# Side-chain swaps in a minibinder against ribosomal protein uS5

The target was small ribosomal subunit protein uS5 from Candidatus Tremblaya phenacola.

Target sequence: MDFSFNHSYIITINPYTKMHKSLELVFERLITINRVTKVVKGGRILSFTALVVVGDGCGSLGVGKGKSREASLAVQKAVNNAKRNIIKVSVLGNTITHKVVGKCGAAVVILVPSKKGRGVIASNHVRSVFSVVGINHVVAKCHGSNNPFNVIPAVLDGLMKLNNLNYIYRKRGVSPFKSQ

Starting binder: DIIREIIKYLEKILKFLYFILRMLVPYNFKNPDGEDYDEIYDMAKITKKYIKYVEYILDILYKLLQ

A model of the two together, with the target as the first chain:
């Protein structure tokens, strides 16, 4: 039991991610990298924008983006940004406790707890967020924009809304979803 | 009685601190190269520290009611 908590996080590194120097965040996922071309007098300016999520599989989540003329540097900037914006998400039994709605720009994401055995029902980008956080039983429905640069922060907004309600309900022994 | 009232007050403060954090974290996501990035990061760090402190006090108070 105790061995698996420490060694699983260190050993279970995605091969497409860099290990952070602190080893506090062992999961890094590149959501997307977009090539952006801006036409100016005299030619074109090529740049890359990267969107990265980081987490520890135990409720910590960071989302970051970076922009650079080199793709690898854009990813490094996105990882650094994500690692500086870590929040704790209230995870109970590898699921969320109640329905929440997150919004960012035109993107609206509805997060609903899923019964055990249903897994994660979400788009690939959103599934990566739940993977790094350690949420295994959730349904996420995306409305409006499907742009990952809006959808992923919308998921983050929804997850952050859980924190204070989950703490209060846990201490009082009351379910956030009162039966209807 | 007094303990329950203190708990209610601290829960309101905790709710406000989480609201502040919800405003600060997306700001730095949107502005990764901003000149105020470190100031926002420091404010978020302080907010997280106060959240930990309030949660610790609440844990003690709930134990006193049990």

All structures and binding outcomes here were predicted by computer, not measured.

## The binder's first helix

The p.Leu14Phe design's predicted grip on the target was far looser than that of the starting binder, the first reference. Leu14 had packed against target Tyr167, whereas the phenylalanine version could not be placed with confidence. A rigid ring may have fitted poorly where the smaller leucine sat.

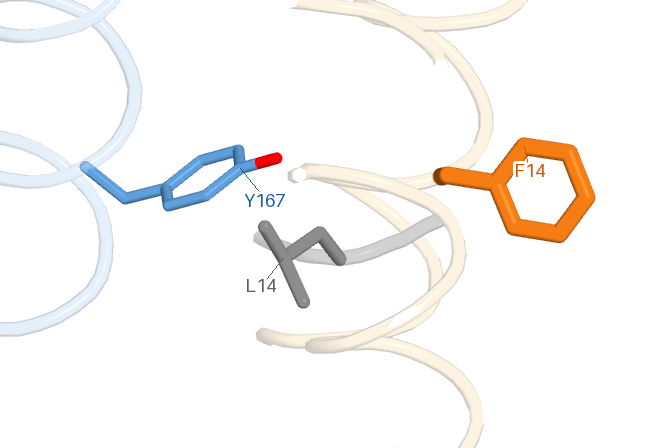
The p.Leu14Phe swap laid onto the earlier pose near target Tyr167, with the old side chain gray, the new one orange and target residues blue. Each close-up shows one of several predicted models, with close polar atoms joined by dashes; the text follows the consensus of the predictions, so the two can differ.

Given p.Leu21Phe, the model expected diminished binding. Binder Leu21 had rested on Met160, in a target helix. Aromatic rings often pair well with methionine, but this design had no reliable pose to show what went wrong.

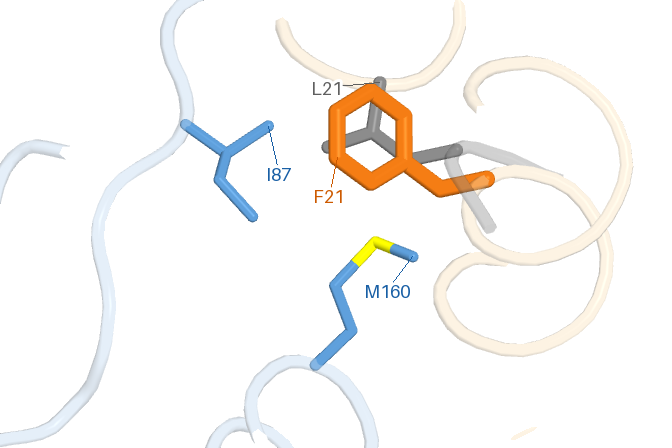
The p.Leu21Phe swap with target Ile87 and Met160.

For p.Glu11Asp/p.Leu21Ile, binding was expected to hold. The shorter Asp11 lost glutamate's packing on target Ile168 and its salt bridge to target Arg172, while Ile21 only grazed target Met160. Binder Pro26 picked up contact with that methionine, and binder Asp59 lost its hydrogen bond to target Tyr167. The Arg172 bridge therefore seemed dispensable, but neither swap was kept.

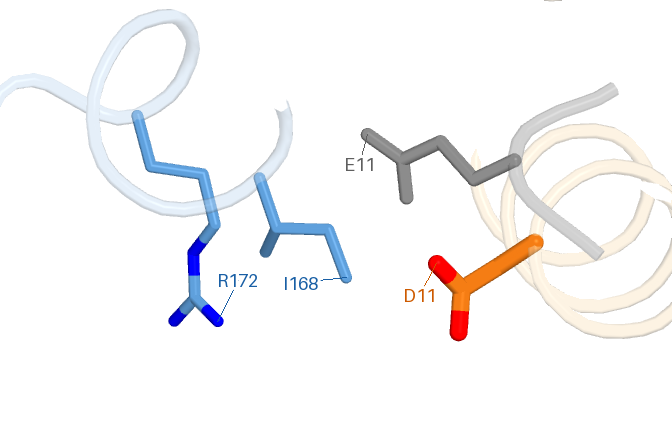
The p.Glu11Asp swap with target Ile168 and Arg172.

Bearing p.Phe29Tyr/p.Lys30Ile, the binder was predicted to bind with about unchanged strength. Binder Phe29 had sat against target Leu51, Val63, Gly64 and Lys65, all on strands, and Pro153 on a helix. Tyrosine preserved that packing and added a hydrogen bond to the backbone of target Phe149. Ile30, like the lysine before it, just brushed target Lys65. The site apparently had room for a hydroxyl, though the pair brought no net gain.

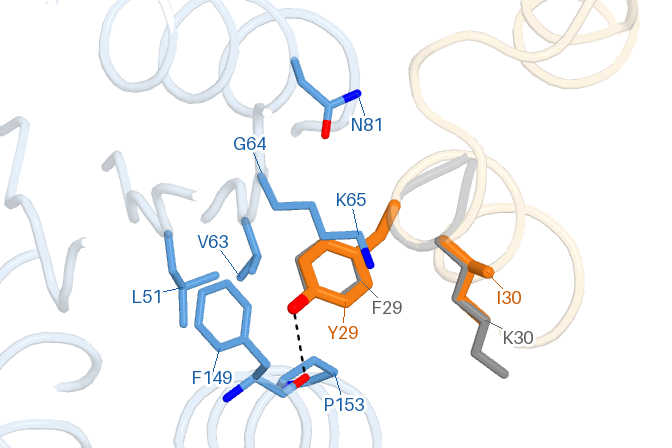
The p.Phe29Tyr/p.Lys30Ile swaps with target residues including Leu51, Val63, Lys65, Phe149 and Pro153.

Against the reference, predicted binding for p.Glu11Ala/p.Arg22Lys was judged far worse, and no dependable pose emerged. Binder Arg22 had formed a salt bridge with target Asp157 and packed along target Met160 and Lys161, despite the latter's like charge. Lysine keeps the charge but lacks arginine's reach and flat, hydrogen-bonding tip. Since position 11 had already tolerated losing its contacts, I suspected the arginine swap, though this design could not separate the two.

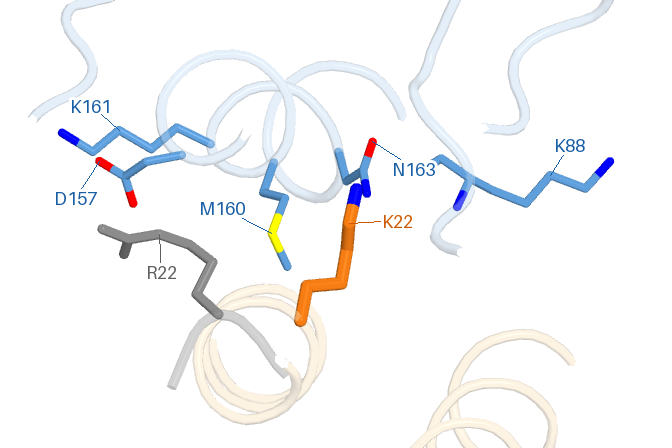
The p.Arg22Lys swap laid onto the earlier pose, with target residues including Asp157, Met160 and Lys161.

The modelled grip of p.Lys15Asp/p.Met43Tyr was no tighter or looser than before. Binder Asp15 hydrogen-bonded to target Asn164, which lysine had hardly reached, while binder Glu11 slipped off target Ile168. Position 43 stayed clear of the target with either side chain. An exposed hydrogen bond competes with water, which may explain why this one bought so little.

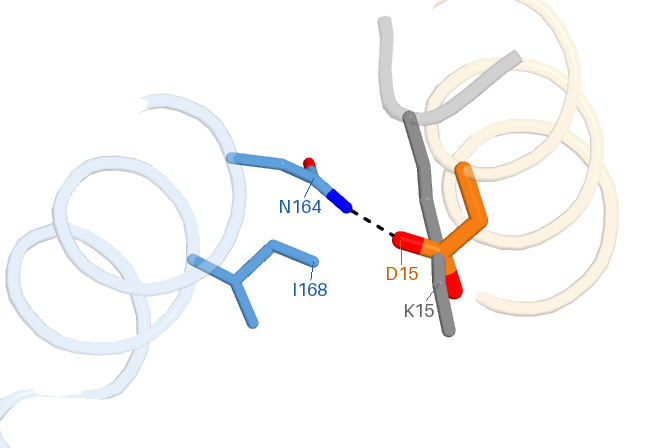
The p.Lys15Asp swap with target Asn164 and Ile168.

Given p.Leu14Lys/p.Pro26Phe, the model expected improved binding, and this design became the reference. Binder Pro26 had made no lasting contact, whereas Phe26 packed on target Cys104, Pro153, Leu156 and Asp157. Lys14 gave up leucine's packing and only skimmed target Asn163 and Tyr167, but binder Tyr62 now lay against that tyrosine. Losses included the bridge from binder Glu11 to target Arg172. Covering a largely nonpolar patch with the new ring was a plausible source of the gain, although neither swap was tested alone.

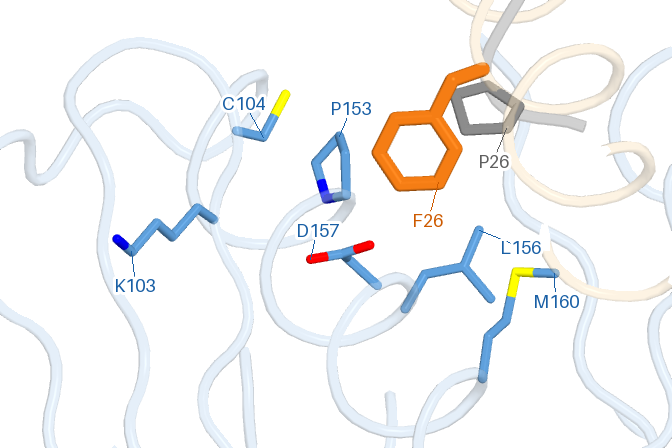
The p.Pro26Phe swap with target residues including Cys104, Pro153, Leu156 and Asp157.

## The second helix and the surface around target Met160 and Pro153

For p.Tyr50Arg, the model expected binding to rise, so the swap was carried into a new reference. Neither tyrosine nor arginine at this position on the binder's second helix touched the target consistently. The contacts did not explain the gain.

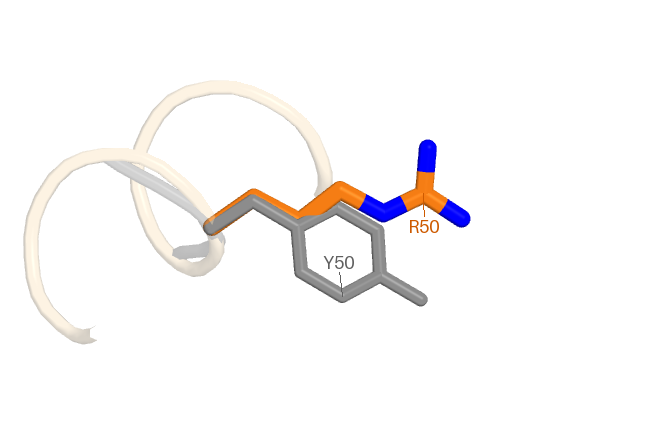
The p.Tyr50Arg swap, with the old binder laid onto the new pose and no target residue near enough to draw.

With p.Leu21Trp, the binder was predicted to bind about as strongly as the reference. Tryptophan kept leucine's contact with target Met160 and also reached target Ile87. The binder shifted, bringing its Val25 onto both residues but breaking the hydrogen bond from its Lys48 to the backbone of target Ile86. Gains and losses may have cancelled. Because this larger ring was tolerated, bulk alone was an unlikely explanation for the earlier phenylalanine result.

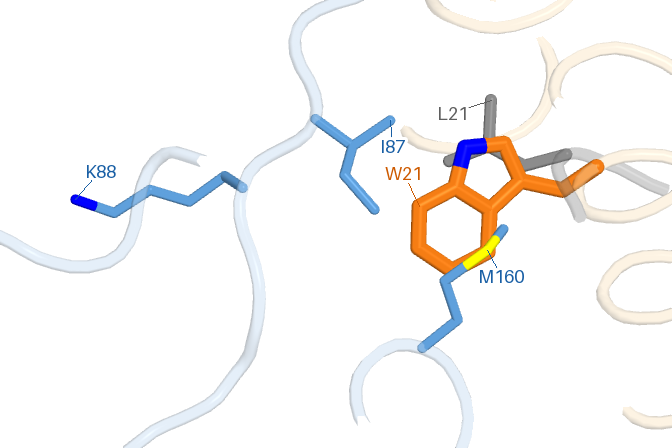
The p.Leu21Trp swap with target Ile87, Lys88 and Met160.

Predicted binding for p.Phe29His was judged far worse than the reference's, and the model found no trustworthy placement. Histidine is smaller and more polar than phenylalanine, so it was probably a poor match for target Leu51, Val63 and Pro153. Together with the tolerated tyrosine, this suggested that the site needed a hydrophobic six-membered ring.

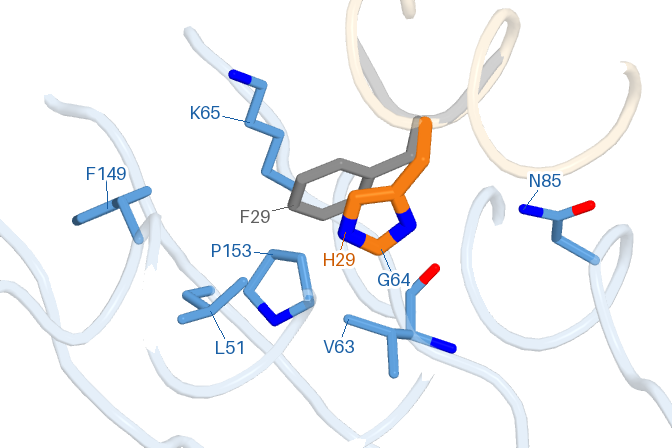
The p.Phe29His swap laid onto the earlier pose, with target residues including Leu51, Val63, Gly64, Lys65 and Pro153.

The p.Arg22Met/p.Tyr41Gln/p.Glu55Ala design's computed grip was far looser, and its pose was uncertain. The swaps removed binder Arg22's salt bridge to target Asp157, binder Tyr41's ring from against target Arg84, and the binder Glu55 side chain that had packed on target Tyr167 and paired with target Arg170. No single swap could be blamed, though this was another large drop involving the loss of Arg22.

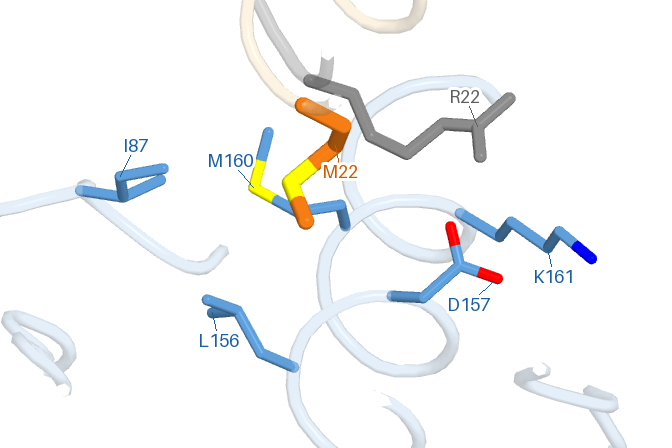
The p.Arg22Met swap with target residues including Asp157, Met160 and Lys161.

Given p.Phe26Arg/p.Lys30Tyr/p.Leu58Trp, the model expected essentially unaltered binding. Arg26 traded the ring's packing for a salt bridge to target Asp157, a hydrogen bond to the backbone of target Lys103 and contact with target Cys104. Tyr30 reached further than lysine had, packing on that cysteine and hydrogen-bonding to target Asn150 and the backbone of target Phe149. Trp58 lay on target Asn166, where leucine had used target Tyr167. The pose moved, and the new contacts appeared merely to replace the old ones in value.

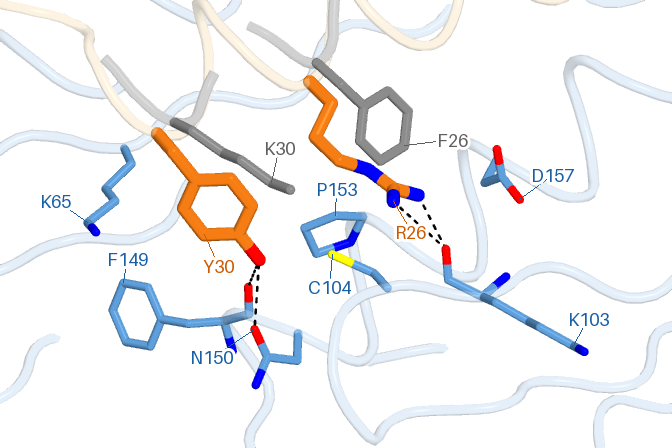
The p.Phe26Arg/p.Lys30Tyr swaps with target residues including Lys103, Cys104, Phe149, Asn150 and Asp157.

For p.Ile6Ala/p.Phe26His/p.Asn28Lys, binding was expected to rise, and all three swaps entered the reference. Binder position 6 stayed out of contact. His26 lost phenylalanine's contact with target Leu156 but still packed on target Pro153 and Asp157, adding a hydrogen bond to the aspartate. Binder Asn28 had made no regular contact, whereas Lys28 packed on target Asn85 and hydrogen-bonded to it and to the backbone of target Arg84. Its own backbone bonded to target Asn81. A long, flexible donor seemed well suited to this polar helix end, although the swaps' contributions were not separated.

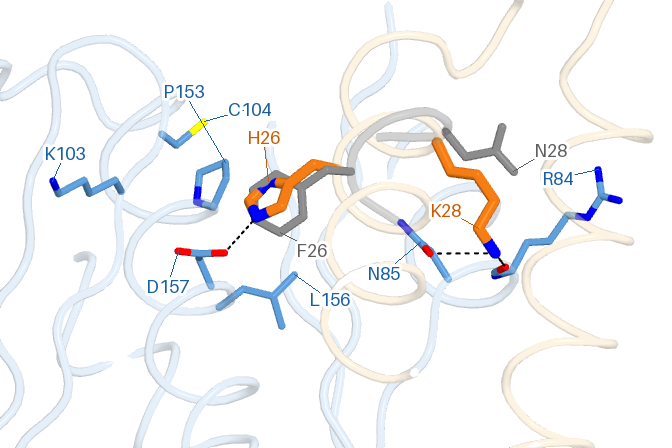
The p.Phe26His/p.Asn28Lys swaps with target residues including Arg84, Asn85, Pro153 and Asp157.

## Around target Asn85, Ile86 and Asp157

Bearing p.Ala44Gln, the binder was predicted to bind less strongly. Alanine had made no persistent contact, and glutamine only grazed target Asn85. The pose shifted, and binder Glu11 and Lys14 lost their hydrogen bonds to the backbone of target Tyr167 and Leu165, respectively. The longer side chain may have nudged the binder out of position.

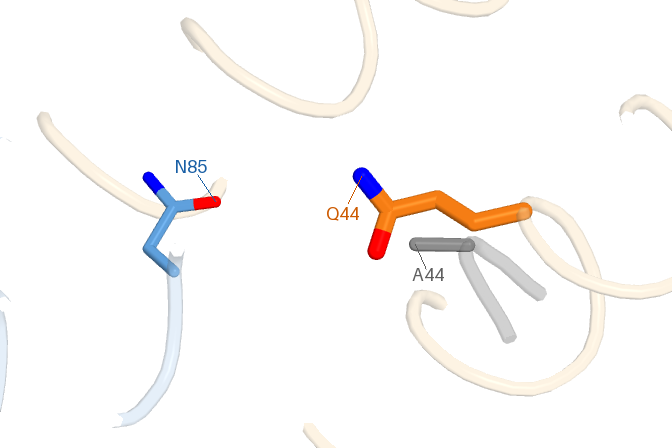
The p.Ala44Gln swap with target Asn85.

Against the same reference, predicted binding for p.Phe16Tyr/p.Ala44Gln was also judged worse. Binder position 16 stayed off the target, and Gln44 again brushed target Asn85. The pose shifted and the same backbone hydrogen bonds disappeared, although binder Tyr37 gained one to the backbone of target Arg84. Since glutamine alone had produced a similar drop, it was the likely cause.

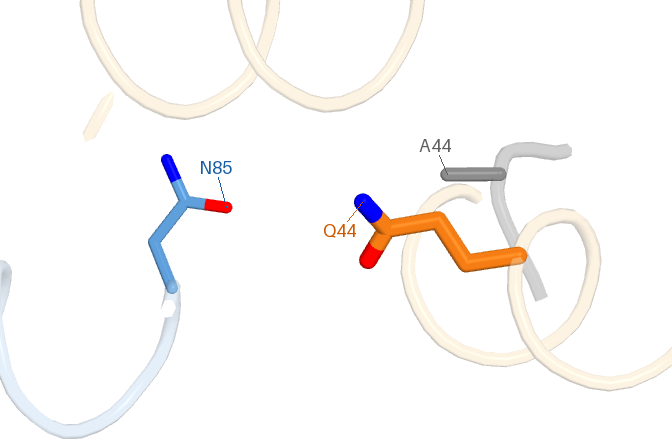
The p.Ala44Gln swap of the two-swap design, with target Asn85.

The p.His26Asn design's predicted grip was about as tight as before. Asparagine gave up histidine's packing on target Pro153 and its hydrogen bond to target Asp157, leaving only a faint touch on target Cys104. Those histidine contacts thus seemed nonessential, which pointed indirectly to binder Lys28 as a contributor to the earlier gain. Histidine stayed in the reference.

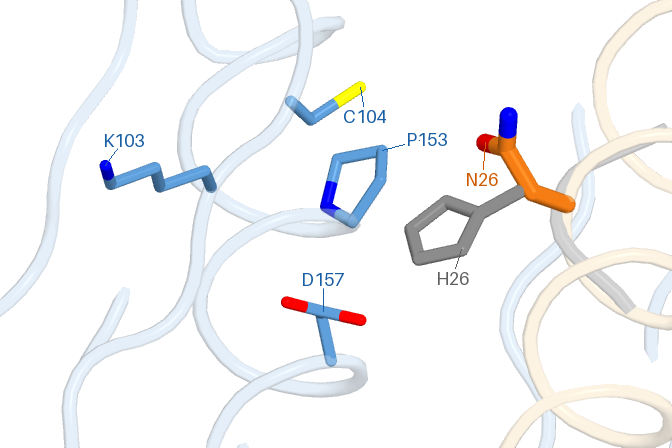
The p.His26Asn swap with target Lys103, Cys104, Pro153 and Asp157.

Given p.Lys48Trp, the model expected greatly diminished binding. Binder Lys48 had donated a hydrogen bond to the backbone of target Ile86. Tryptophan instead packed on target Ile13, Asn14 and Pro15 and bonded to the backbone of the first. The pose shifted, with binder His26 leaving target Pro153 and binder Glu11 leaving target Asn166 and Tyr167. The lysine bond had also vanished in p.Leu21Trp without a net penalty, so the bulky ring and the rearrangement were likelier causes than that loss alone.

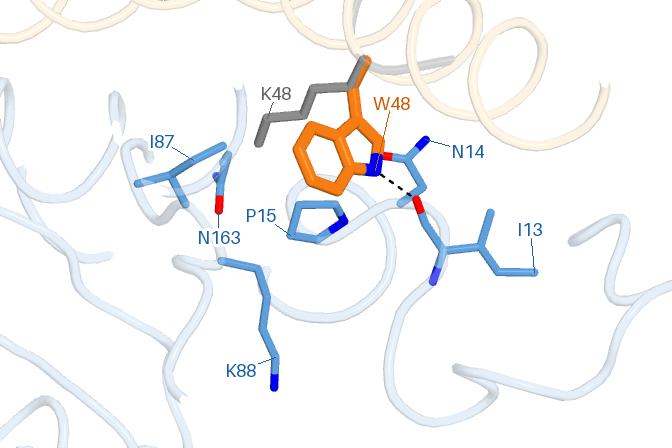
The p.Lys48Trp swap, with the old binder laid onto the new pose and target residues including Ile13, Asn14 and Pro15.

For p.His26Phe/p.Tyr53Asp, binding was expected to fall. Phe26 regained its packing on target Cys104 and Leu156 but could not hydrogen-bond to target Asp157. Binder position 53 made no contact either way, yet binder Glu11 and Lys14 again lost their backbone hydrogen bonds. Phenylalanine had served in earlier references, so Asp53 may have acted indirectly, but the two effects could not be separated.

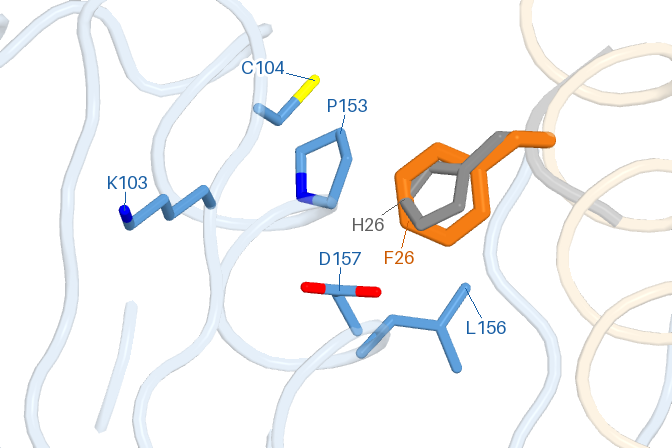
The p.His26Phe swap with target residues including Cys104, Pro153, Leu156 and Asp157.

## What the target wanted from a binder

The best design was p.Ile6Ala/p.Leu14Lys/p.Pro26His/p.Asn28Lys/p.Tyr50Arg relative to the start. It had far better predicted binding than the starting binder and a confidently modelled interface.

Final binder: DIIREAIKYLEKIKKFLYFILRMLVHYKFKNPDGEDYDEIYDMAKITKKRIKYVEYILDILYKLLQ

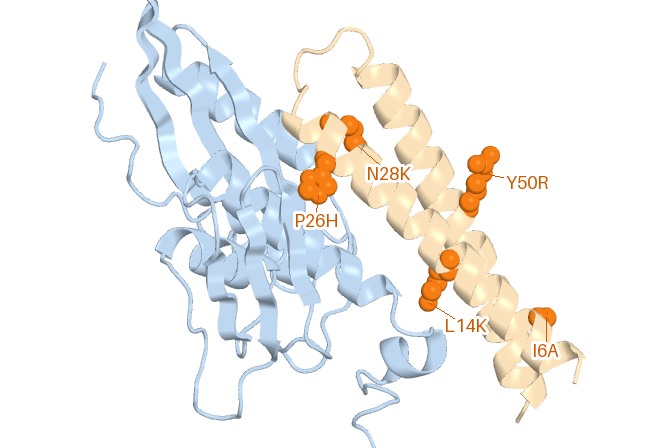
The final complex, with the target pale blue, the binder pale orange and side chains that differ from the start as orange spheres.

The predictions favored a hydrophobic ring at binder position 29, phenylalanine or tyrosine, against target Leu51, Val63 and Pro153. They also favored keeping binder Arg22 opposite target Asp157 and leucine at binder position 21 on target Met160, though the arginine was only ever replaced alongside other swaps. Binder position 26 accepted varied side chains, and a long donor such as Lys28 appeared to suit the target's Asn81 to Asn85 stretch.

On the second helix, the favored design kept binder Tyr37, Asp38 and Tyr41 around target Arg84, and binder Leu58, Asp59 and Tyr62 around target Tyr167. Binder Glu55 and Asp59 offered negative charges to target Arg170 and Lys171. Most of these were not tested individually. Binder Arg50 helped without any evident contact.

The predictions argued against phenylalanine at binder positions 14 and 21, histidine at 29, glutamine in place of the small Ala44, and tryptophan in place of the slender Lys48. Extra contacts that came with a shift of the whole binder brought no predicted gain.